# Substitutions in a nanobody designed against a bacterial tRNA methyltransferase

The target is a putative bacterial tRNA (cytidine(34)-2'-O)-methyltransferase.

Target sequence: MKIILFKPEIPQNTGNIIRTCCVTNSNLSIVTPSSFSFSQRQLKRASLDYLKFEIEKIDDLEKYLENKDNFYFFSSKAKQLYTEVDYNKDSILIFGNETSGLPDVFFKKYSDKFVTIPMKENERCLNLSNSVSIGLYEALRQNNFSF

Starting nanobody: QVQLQESGGGLVQAGGSLRLSCAASERTLNLRVMGWFRQGPGKEREFAAAIRKYSKKTYYADSVKGRFTISRDNDKNTVYLQMNSLKPDDTAVYYCAADRGGGNYDPSGEGVYDYWGQGTQVTVSS

Predicted starting complex, target first:
């Protein structure tokens, strides 16, 4: 699996996501710019000394996705449930930043690729790292937890 | 070992209907796509229809679109093919097929399916 974070803003959320990716053998990419950067020391702490864990940086998400066919955007605005799509082992799961989520241009271009994690009516969005864990483990579940 | 068992074949008059069923022997096996292929007399086996497990996305050959409807019951690991407005050209052995592979690959190719049924005969009389 690959996780893409769109311009993440809170380092602690990204740090938690790094750990989740490490223990699931999943890749992490970040659409830049982000509000922060990790030093080598911060990366080492977040990954529990996984010295070879690398974060790919993406300048242009639309260009990156041009040759991809199995990717999904997680958004509370979507009506399609995150469980109602078919994930493969190479699926790309894309999450917006903590304050503004995903740009409206992605809703217009990729409307059939948007999914939501269900919540009680009128609740706020889940924490970013929790949303990533829920989405990732559904994709893993569909693929029989093949790490 | 996974076995696919087809049922519901038979003889029907043109314009009539049949419903095929195919059950997997292992209800807990994660069959990510299930579908139907058919082989008419003197013809190569051809794709008819397929359905995905989680999205329920359906795929149809142009020759059957609008007349055939595929569905599945995930709890029973069973796929159904409702065949309406049958024509003599629909006469074939209908094979159930299934695969465990996830992804967005085109399910119309025979080569993507690991599991095959023995087939059930459908005969449409004029």
């Amino acid at each position: 699996m690959k996780i893409i974070l769109f311009k993440p803003e809170i380092p602690q959320n990204t740090g938690n996501i790094i750990r989740t990716c490490c223990v699931t053998n999943s890749n992490l990419s970040i659409v830049t710019p982000s509000s922060f950067s990790f030093s080598q020391r911060q990366l080492k702490r977040a990954s529990l000394d996984y010295l070879k864990f690398e974060i790919e940086k993406i300048d242009d998400l639309e260009k990156y996705l041009e040759n991809k066919d199995n990717f999904y955007f997680f958004s509370s605005k979507a009506k399609q449930l995150y469980t109602e799509v078919d994930y493969n082992k190479d699926s790309i799961l894309i999450f917006g930043n903590e304050t503004s989520g995903l740009p409206d241009v992605f809703f217009k271009k990729y409307s059939d690729k948007f999914v939501t994690i269900p919540m009680k009516e009128n609740e706020r969005c889940l924490n970013l790292s929790n949303s990533v864990s829920i989405g990732l483990y559904e994709a893993l579940r569909q693929n029989n937890f093949s790490f | 070992q996974v076995q696919l068992q087809e049922s519901g074949g038979g003889l029907v008059q043109a314009g009539g209907s049949l419903r095929l069923s195919c059950a997997a022997s292992e209800r807990t096996l994660n069959l990510r796509v299930m579908g139907w292929f058919r082989q008419g007399p003197g013809k190569e086996r051809e794709f008819a229809a397929a359905i995905r497990k989680y999205s329920k996305k359906t795929y149809y050959a142009d020759s059957v679109k609008g007349r055939f409807t595929i569905s599945r019951d995930n709890d029973k690991n069973t796929v159904y093919l409702q065949m309406n407005s049958l024509k003599p050209d629909d006469t074939a052995v209908y094979y159930c097929a299934a695969d465990r592979g996830g992804g967005n690959y085109d399910p119309s190719g025979e080569g993507v399916y690991d599991y095959w049924g023995q087939g059930t005969q459908v005969t449409v009389s004029s």

Numbering runs sequentially along each chain, without an antibody scheme. Every structure and binding outcome here is predicted computationally, not measured.

All three CDR loops meet the target. In CDR1, Asn30 hydrogen-bonds to target Gln142 and Asn144, while Arg32 bonds to target Tyr87, Gln142 and Asn143. In CDR2, Arg52, Tyr54 and Ser55 gather around Asp86 in a target loop. In CDR3, Asn104 bonds to Asn70 on a target strand.

Each mutant is built on and compared with the working design, the best so far.

## Y54R

Y54R in CDR2 has a strongly negative predicted effect. Tyr54 bonds to target Asp86 through its backbone and lays its ring against target Gln142. With arginine, no reliable pose emerges, suggesting that a flexible, charged chain cannot replace the ring.

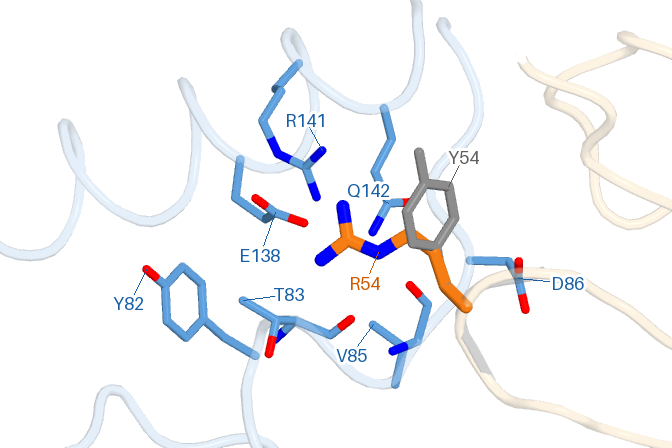
Y54R overlaid on the earlier pose near target Asp86 and Gln142, with the old side chain gray, the new orange and target residues blue. The close-ups each come from a single predicted structure, whose polar contacts are dashed; a bond that most other predictions lack is treated as absent in the text.

## G103V

With G103V in CDR3, the modelled interaction gets weaker. Glycine only grazes the target, whereas valine rests against target Asp86. Binder Asn104 gains a bond to target Asn88, but binder Arg32 loses one to the target Gln142 side chain. The added bulk may disturb neighbouring contacts.

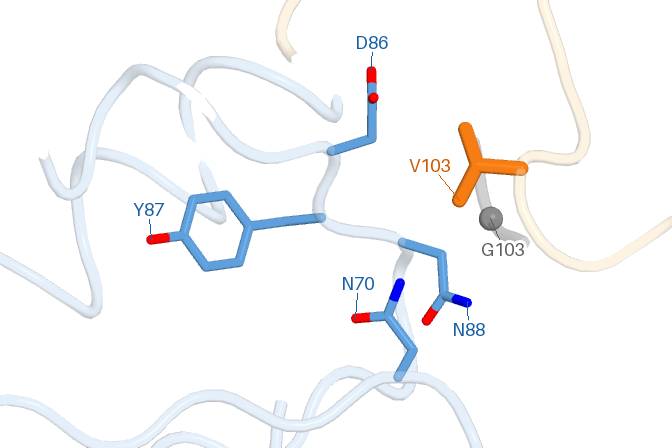
G103V beside target Asn70, Asp86, Tyr87 and Asn88.

## R32D/R52N/Y54F/S55N

R32D/R52N/Y54F/S55N makes the modelled interaction much weaker, leaving no dependable pose. It replaces the hydrogen-bond donors of binder Arg32 with an acid and alters the CDR2 residues around target Asp86. The blame cannot be divided among them.

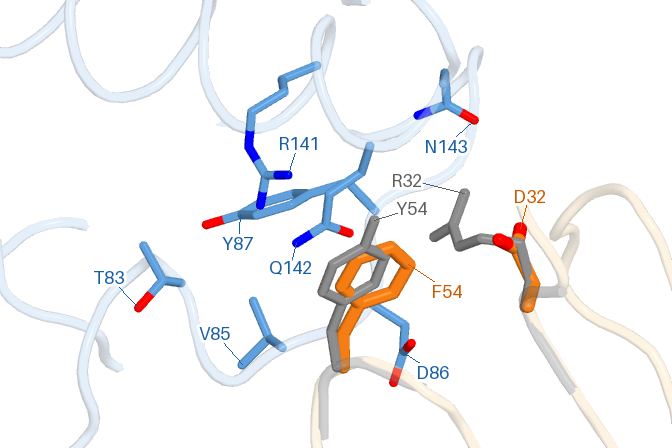
Y54F and R32D overlaid on the earlier pose near target Asp86, Tyr87 and Gln142.

## N30Y/R32S/G103A/N104Q

For N30Y/R32S/G103A/N104Q, the predicted effect is severely negative, and the binder's placement becomes uncertain. The side chains bonding to target Gln142, Asn144 and Asn70 all change together, plausibly removing too much polar anchoring.

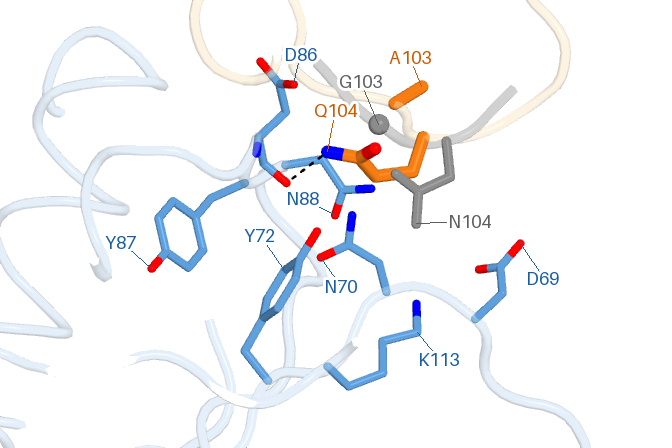
N104Q and G103A near target Asp69, Asn70 and Asn88.

## Y105S

Y105S in CDR3 has a positive predicted effect and enters the working design. Neither tyrosine nor serine touches the target consistently, so direct contacts do not explain the gain. A smaller residue may let the loop settle differently.

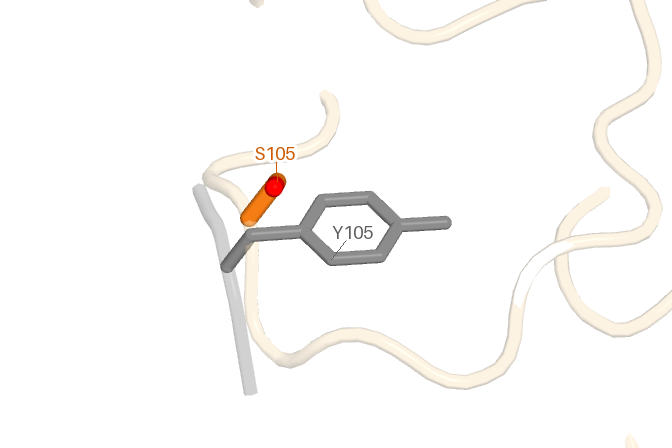
Y105S, with no target residue close enough to draw.

## R52S

The modelled interaction weakens with R52S in CDR2. Arginine lies against target Asp86; serine hydrogen-bonds to it instead, and binder Tyr54 now presses against it too. In this background, the new bond apparently does not repay the loss of a long, positive side chain beside an acid.

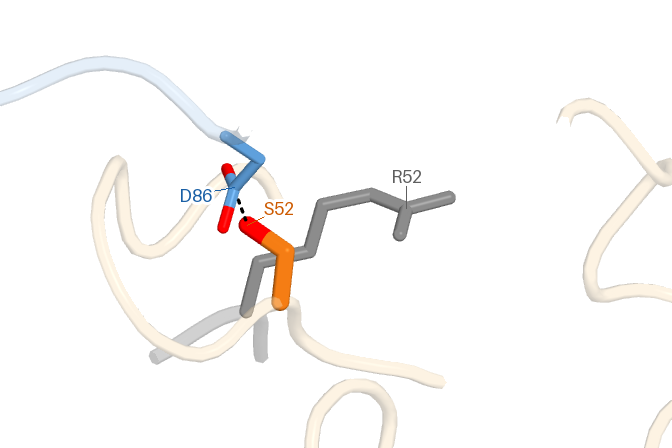
R52S beside target Asp86.

## G102F

G102F in CDR3 has a large negative predicted effect. Glycine brushes target Tyr87, Asn88 and Asn143, while phenylalanine sits against Asn88 and Asn143. More contact is not automatically better: the ring may fit this polar spot poorly with its current neighbours.

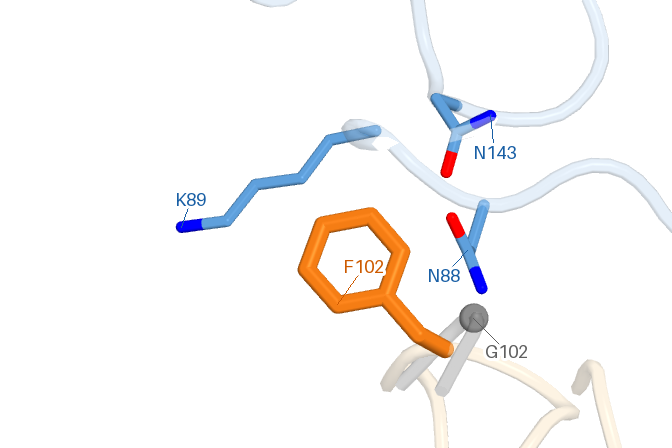
G102F near target Asn88, Lys89 and Asn143.

## R32M/R52W/G102Q/N104L

R32M/R52W/G102Q/N104L greatly weakens the modelled interaction, and no convincing pose remains. Methionine and leucine cannot reproduce the side-chain bonds from binder Arg32 to target Tyr87, Gln142 and Asn143, or from binder Asn104 to target Asp69 and Asn70. That is a plausible cause, though no substitution is isolated.

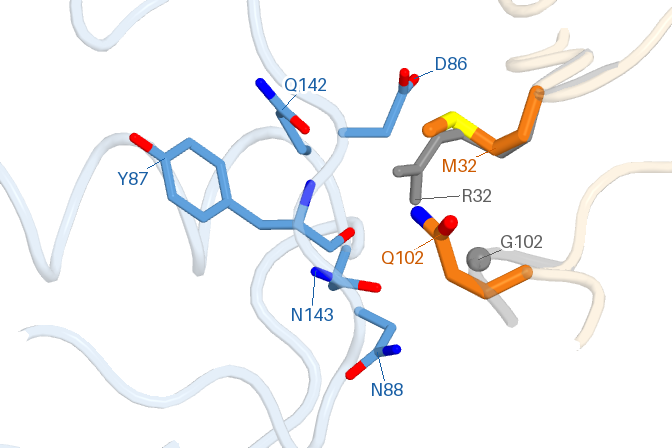
R32M and G102Q overlaid on the earlier pose near target Tyr87, Asn88 and Asn143.

## T28N/R32K/R52S/R100I

The predicted effect of T28N/R32K/R52S/R100I is about neutral, so the working design stands. Binder Lys32 keeps the bonds to target Tyr87 and Asn143 but loses Gln142, and Ser52 bonds to target Asp86. Binder Asn28, Leu29 and the Ile100 backbone now reach target Asn144, while binder Asn30 shifts a bond from the target Gln142 backbone to that of Arg141. Gains and losses seem to cancel.

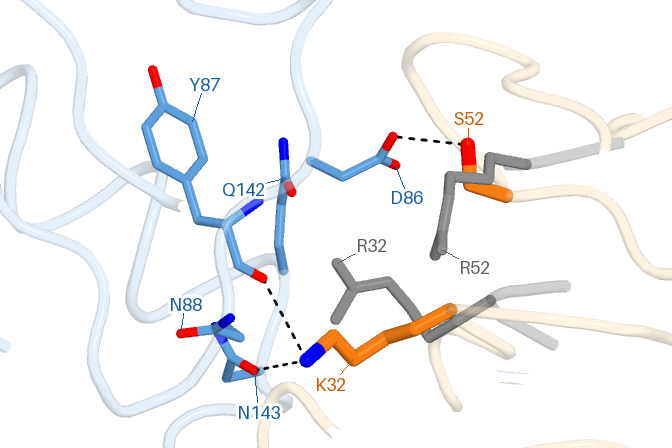
R32K and R52S near target Asp86, Tyr87, Gln142 and Asn143.

## R32K/V33T/R52G/S105T

Under R32K/V33T/R52G/S105T, the modelled interaction gets weaker. Binder Lys32 again misses target Gln142, Gly52 scarcely reaches target Asp86, and Thr33 makes no lasting contact. New bonds from binder Thr105 to target Asp69 and from the binder Lys53 backbone to Asp86 apparently fail to compensate.

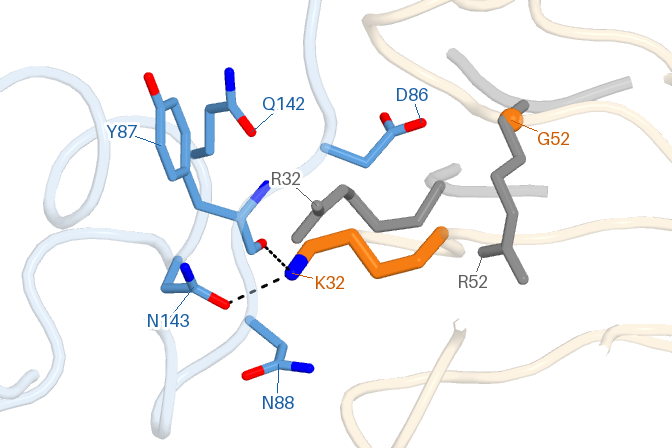
R32K and R52G near target Asp86, Tyr87 and Gln142.

## S55Y

S55Y in CDR2 is strongly negative in its predicted effect. Serine holds target Asp86 through both backbone and side chain; with tyrosine, the binder finds no reliable position. The ring is probably too large for this close approach.

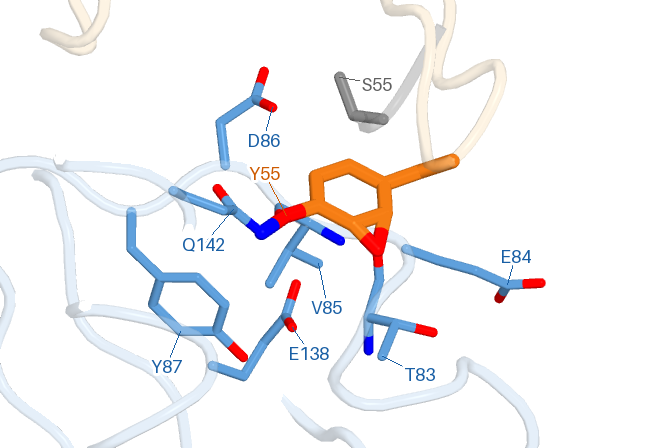
S55Y near target Glu84, Val85 and Asp86.

## Y54M

Y54M leaves the modelled interaction far weaker, without a trustworthy pose. Methionine is hydrophobic but lacks the flat face that binder Tyr54 offers target Gln142, so hydrophobicity alone seems insufficient.

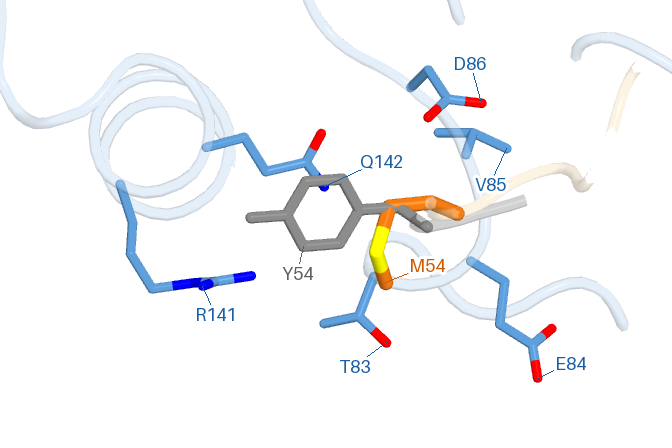
Y54M near target Asp86, Arg141 and Gln142.

## V33T/R52S/G101E/G102F

With V33T/R52S/G101E/G102F, the modelled interaction gets stronger, and all four substitutions join the working design. Binder Ser52 bonds to target Asp86, Phe102 lies against target Asp86 and Asn88, and Asn104 now rests on target Asp69. Binder Thr33 and Glu101 make no sustained contact.

R52S and G102F were each unfavourable alone. Perhaps shortening residue 52 frees room beside Asp86 for the ring, which otherwise sits toward Asn143. The other two substitutions could also contribute, so the credit belongs to the set.

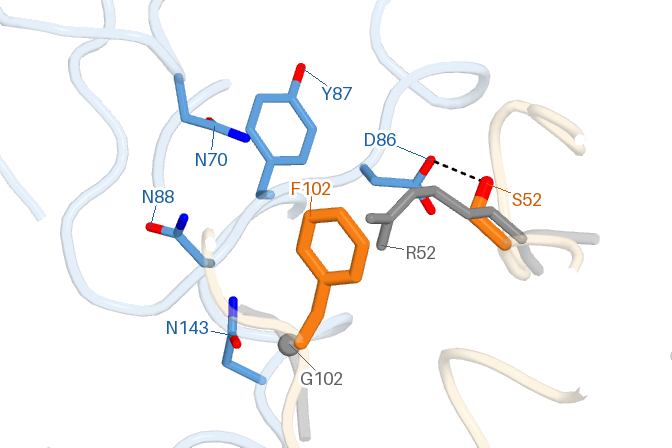
G102F and R52S near target Asp86, Asn88 and Asn143.

## R32K/S52T/Y54Q/N104G

R32K/S52T/Y54Q/N104G has a sharply negative predicted effect. Binder Lys32 and Thr52 preserve much of the bonding, and Gln54 even adds a bond to the target Thr83 backbone. However, the ring at binder position 54 is gone, and Gly104 gives up the bonds to target Asp69 and Asn88. Either loss could matter.

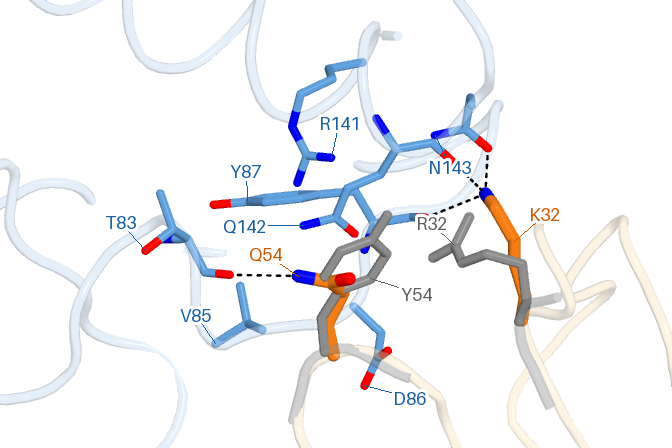
Y54Q and R32K near target Thr83, Asp86, Gln142 and Asn143.

## Y54T

The modelled interaction becomes much weaker with Y54T, and the pose is no longer dependable. Binder Tyr54 now covers both target Asp86 and Gln142, a span that short, branched threonine probably cannot bridge.

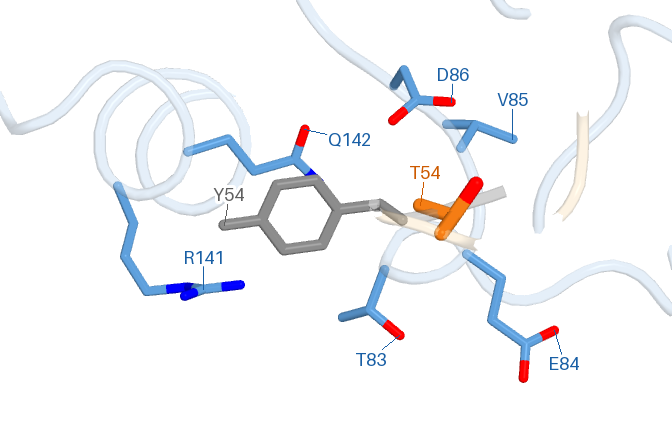
Y54T overlaid on the earlier pose near target Asp86 and Gln142.

## R32N/S55P/R100M/N104R

For R32N/S55P/R100M/N104R, the predicted effect is heavily negative, with no credible pose. Asparagine lacks the reach of binder Arg32, proline lacks the backbone NH and hydroxyl that serine can offer target Asp86, and arginine is much longer than binder Asn104. Any of these might be responsible; binder Arg100 had no regular contact to lose.

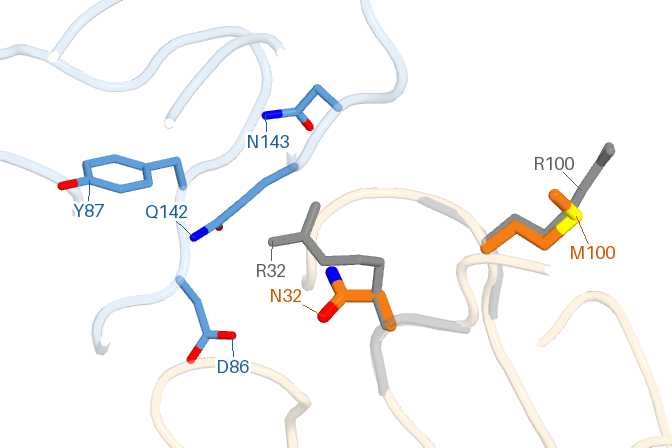
R32N and R100M overlaid on the earlier pose near target Tyr87, Gln142 and Asn143.

## S55T

S55T makes the modelled interaction far weaker. Threonine keeps serine's bonds to target Asp86 and adds one to its backbone. Binder Arg32 gains a salt bridge to Asp86 but loses its bond to target Asn143. The contacts hardly explain so large a drop, though even an extra methyl group may shift this snug arrangement.

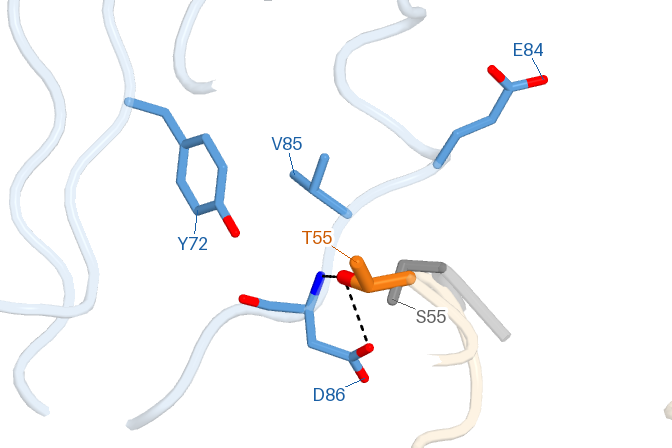
S55T near target Tyr72, Glu84, Val85 and Asp86.

## The final design

The best design carries V33T/R52S/G101E/G102F/Y105S. Its modelled interaction is much stronger than the starting design's, and its interface is confidently predicted.

Final nanobody: QVQLQESGGGLVQAGGSLRLSCAASERTLNLRTMGWFRQGPGKEREFAAAISKYSKKTYYADSVKGRFTISRDNDKNTVYLQMNSLKPDDTAVYYCAADREFGNSDPSGEGVYDYWGQGTQVTVSS

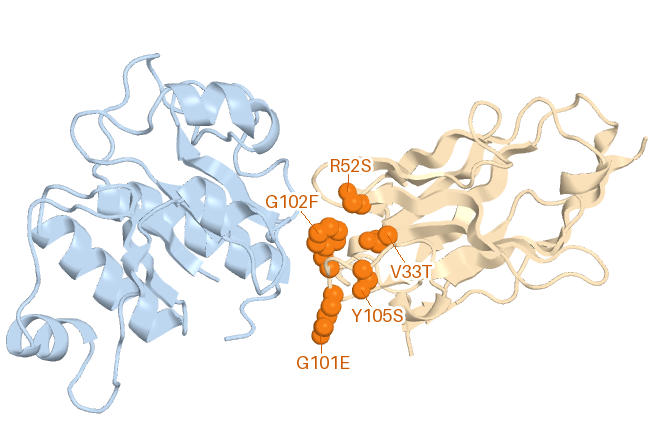
The final complex, with the target pale blue, the binder pale orange and side chains that differ from the start as orange spheres.

## What this target wants from a binder

The predictions favor a largely polar grip on the target's Asp86–Asn88 loop and on Gln142–Asn144, at the end of a helix.

In CDR2, they favor the small hydroxyl of Ser55 beside target Asp86 and the ring of Tyr54 across target Asp86 and Gln142. Every replacement tried at either position fares much worse, although phenylalanine at 54 is never tested alone.

In CDR1, they favor a long hydrogen-bond donor at 32, reaching target Tyr87, Gln142 and Asn143. Arginine is retained, and lysine is tolerated in one combination. Binder Asn30 supplies bonds to target Gln142 and Asn144, and in CDR3 Asn104 bonds to target Asp69 and Asn88; neither is tested in isolation.

Elsewhere, the predictions favor glycine over valine at binder position 103 and serine over tyrosine at 105. Ser52 and Phe102 are favored together, in the company of Thr33 and Glu101, but not singly. Avoid enlarging residue 55, removing the ring at 54, or assuming that an extra contact means stronger predicted binding.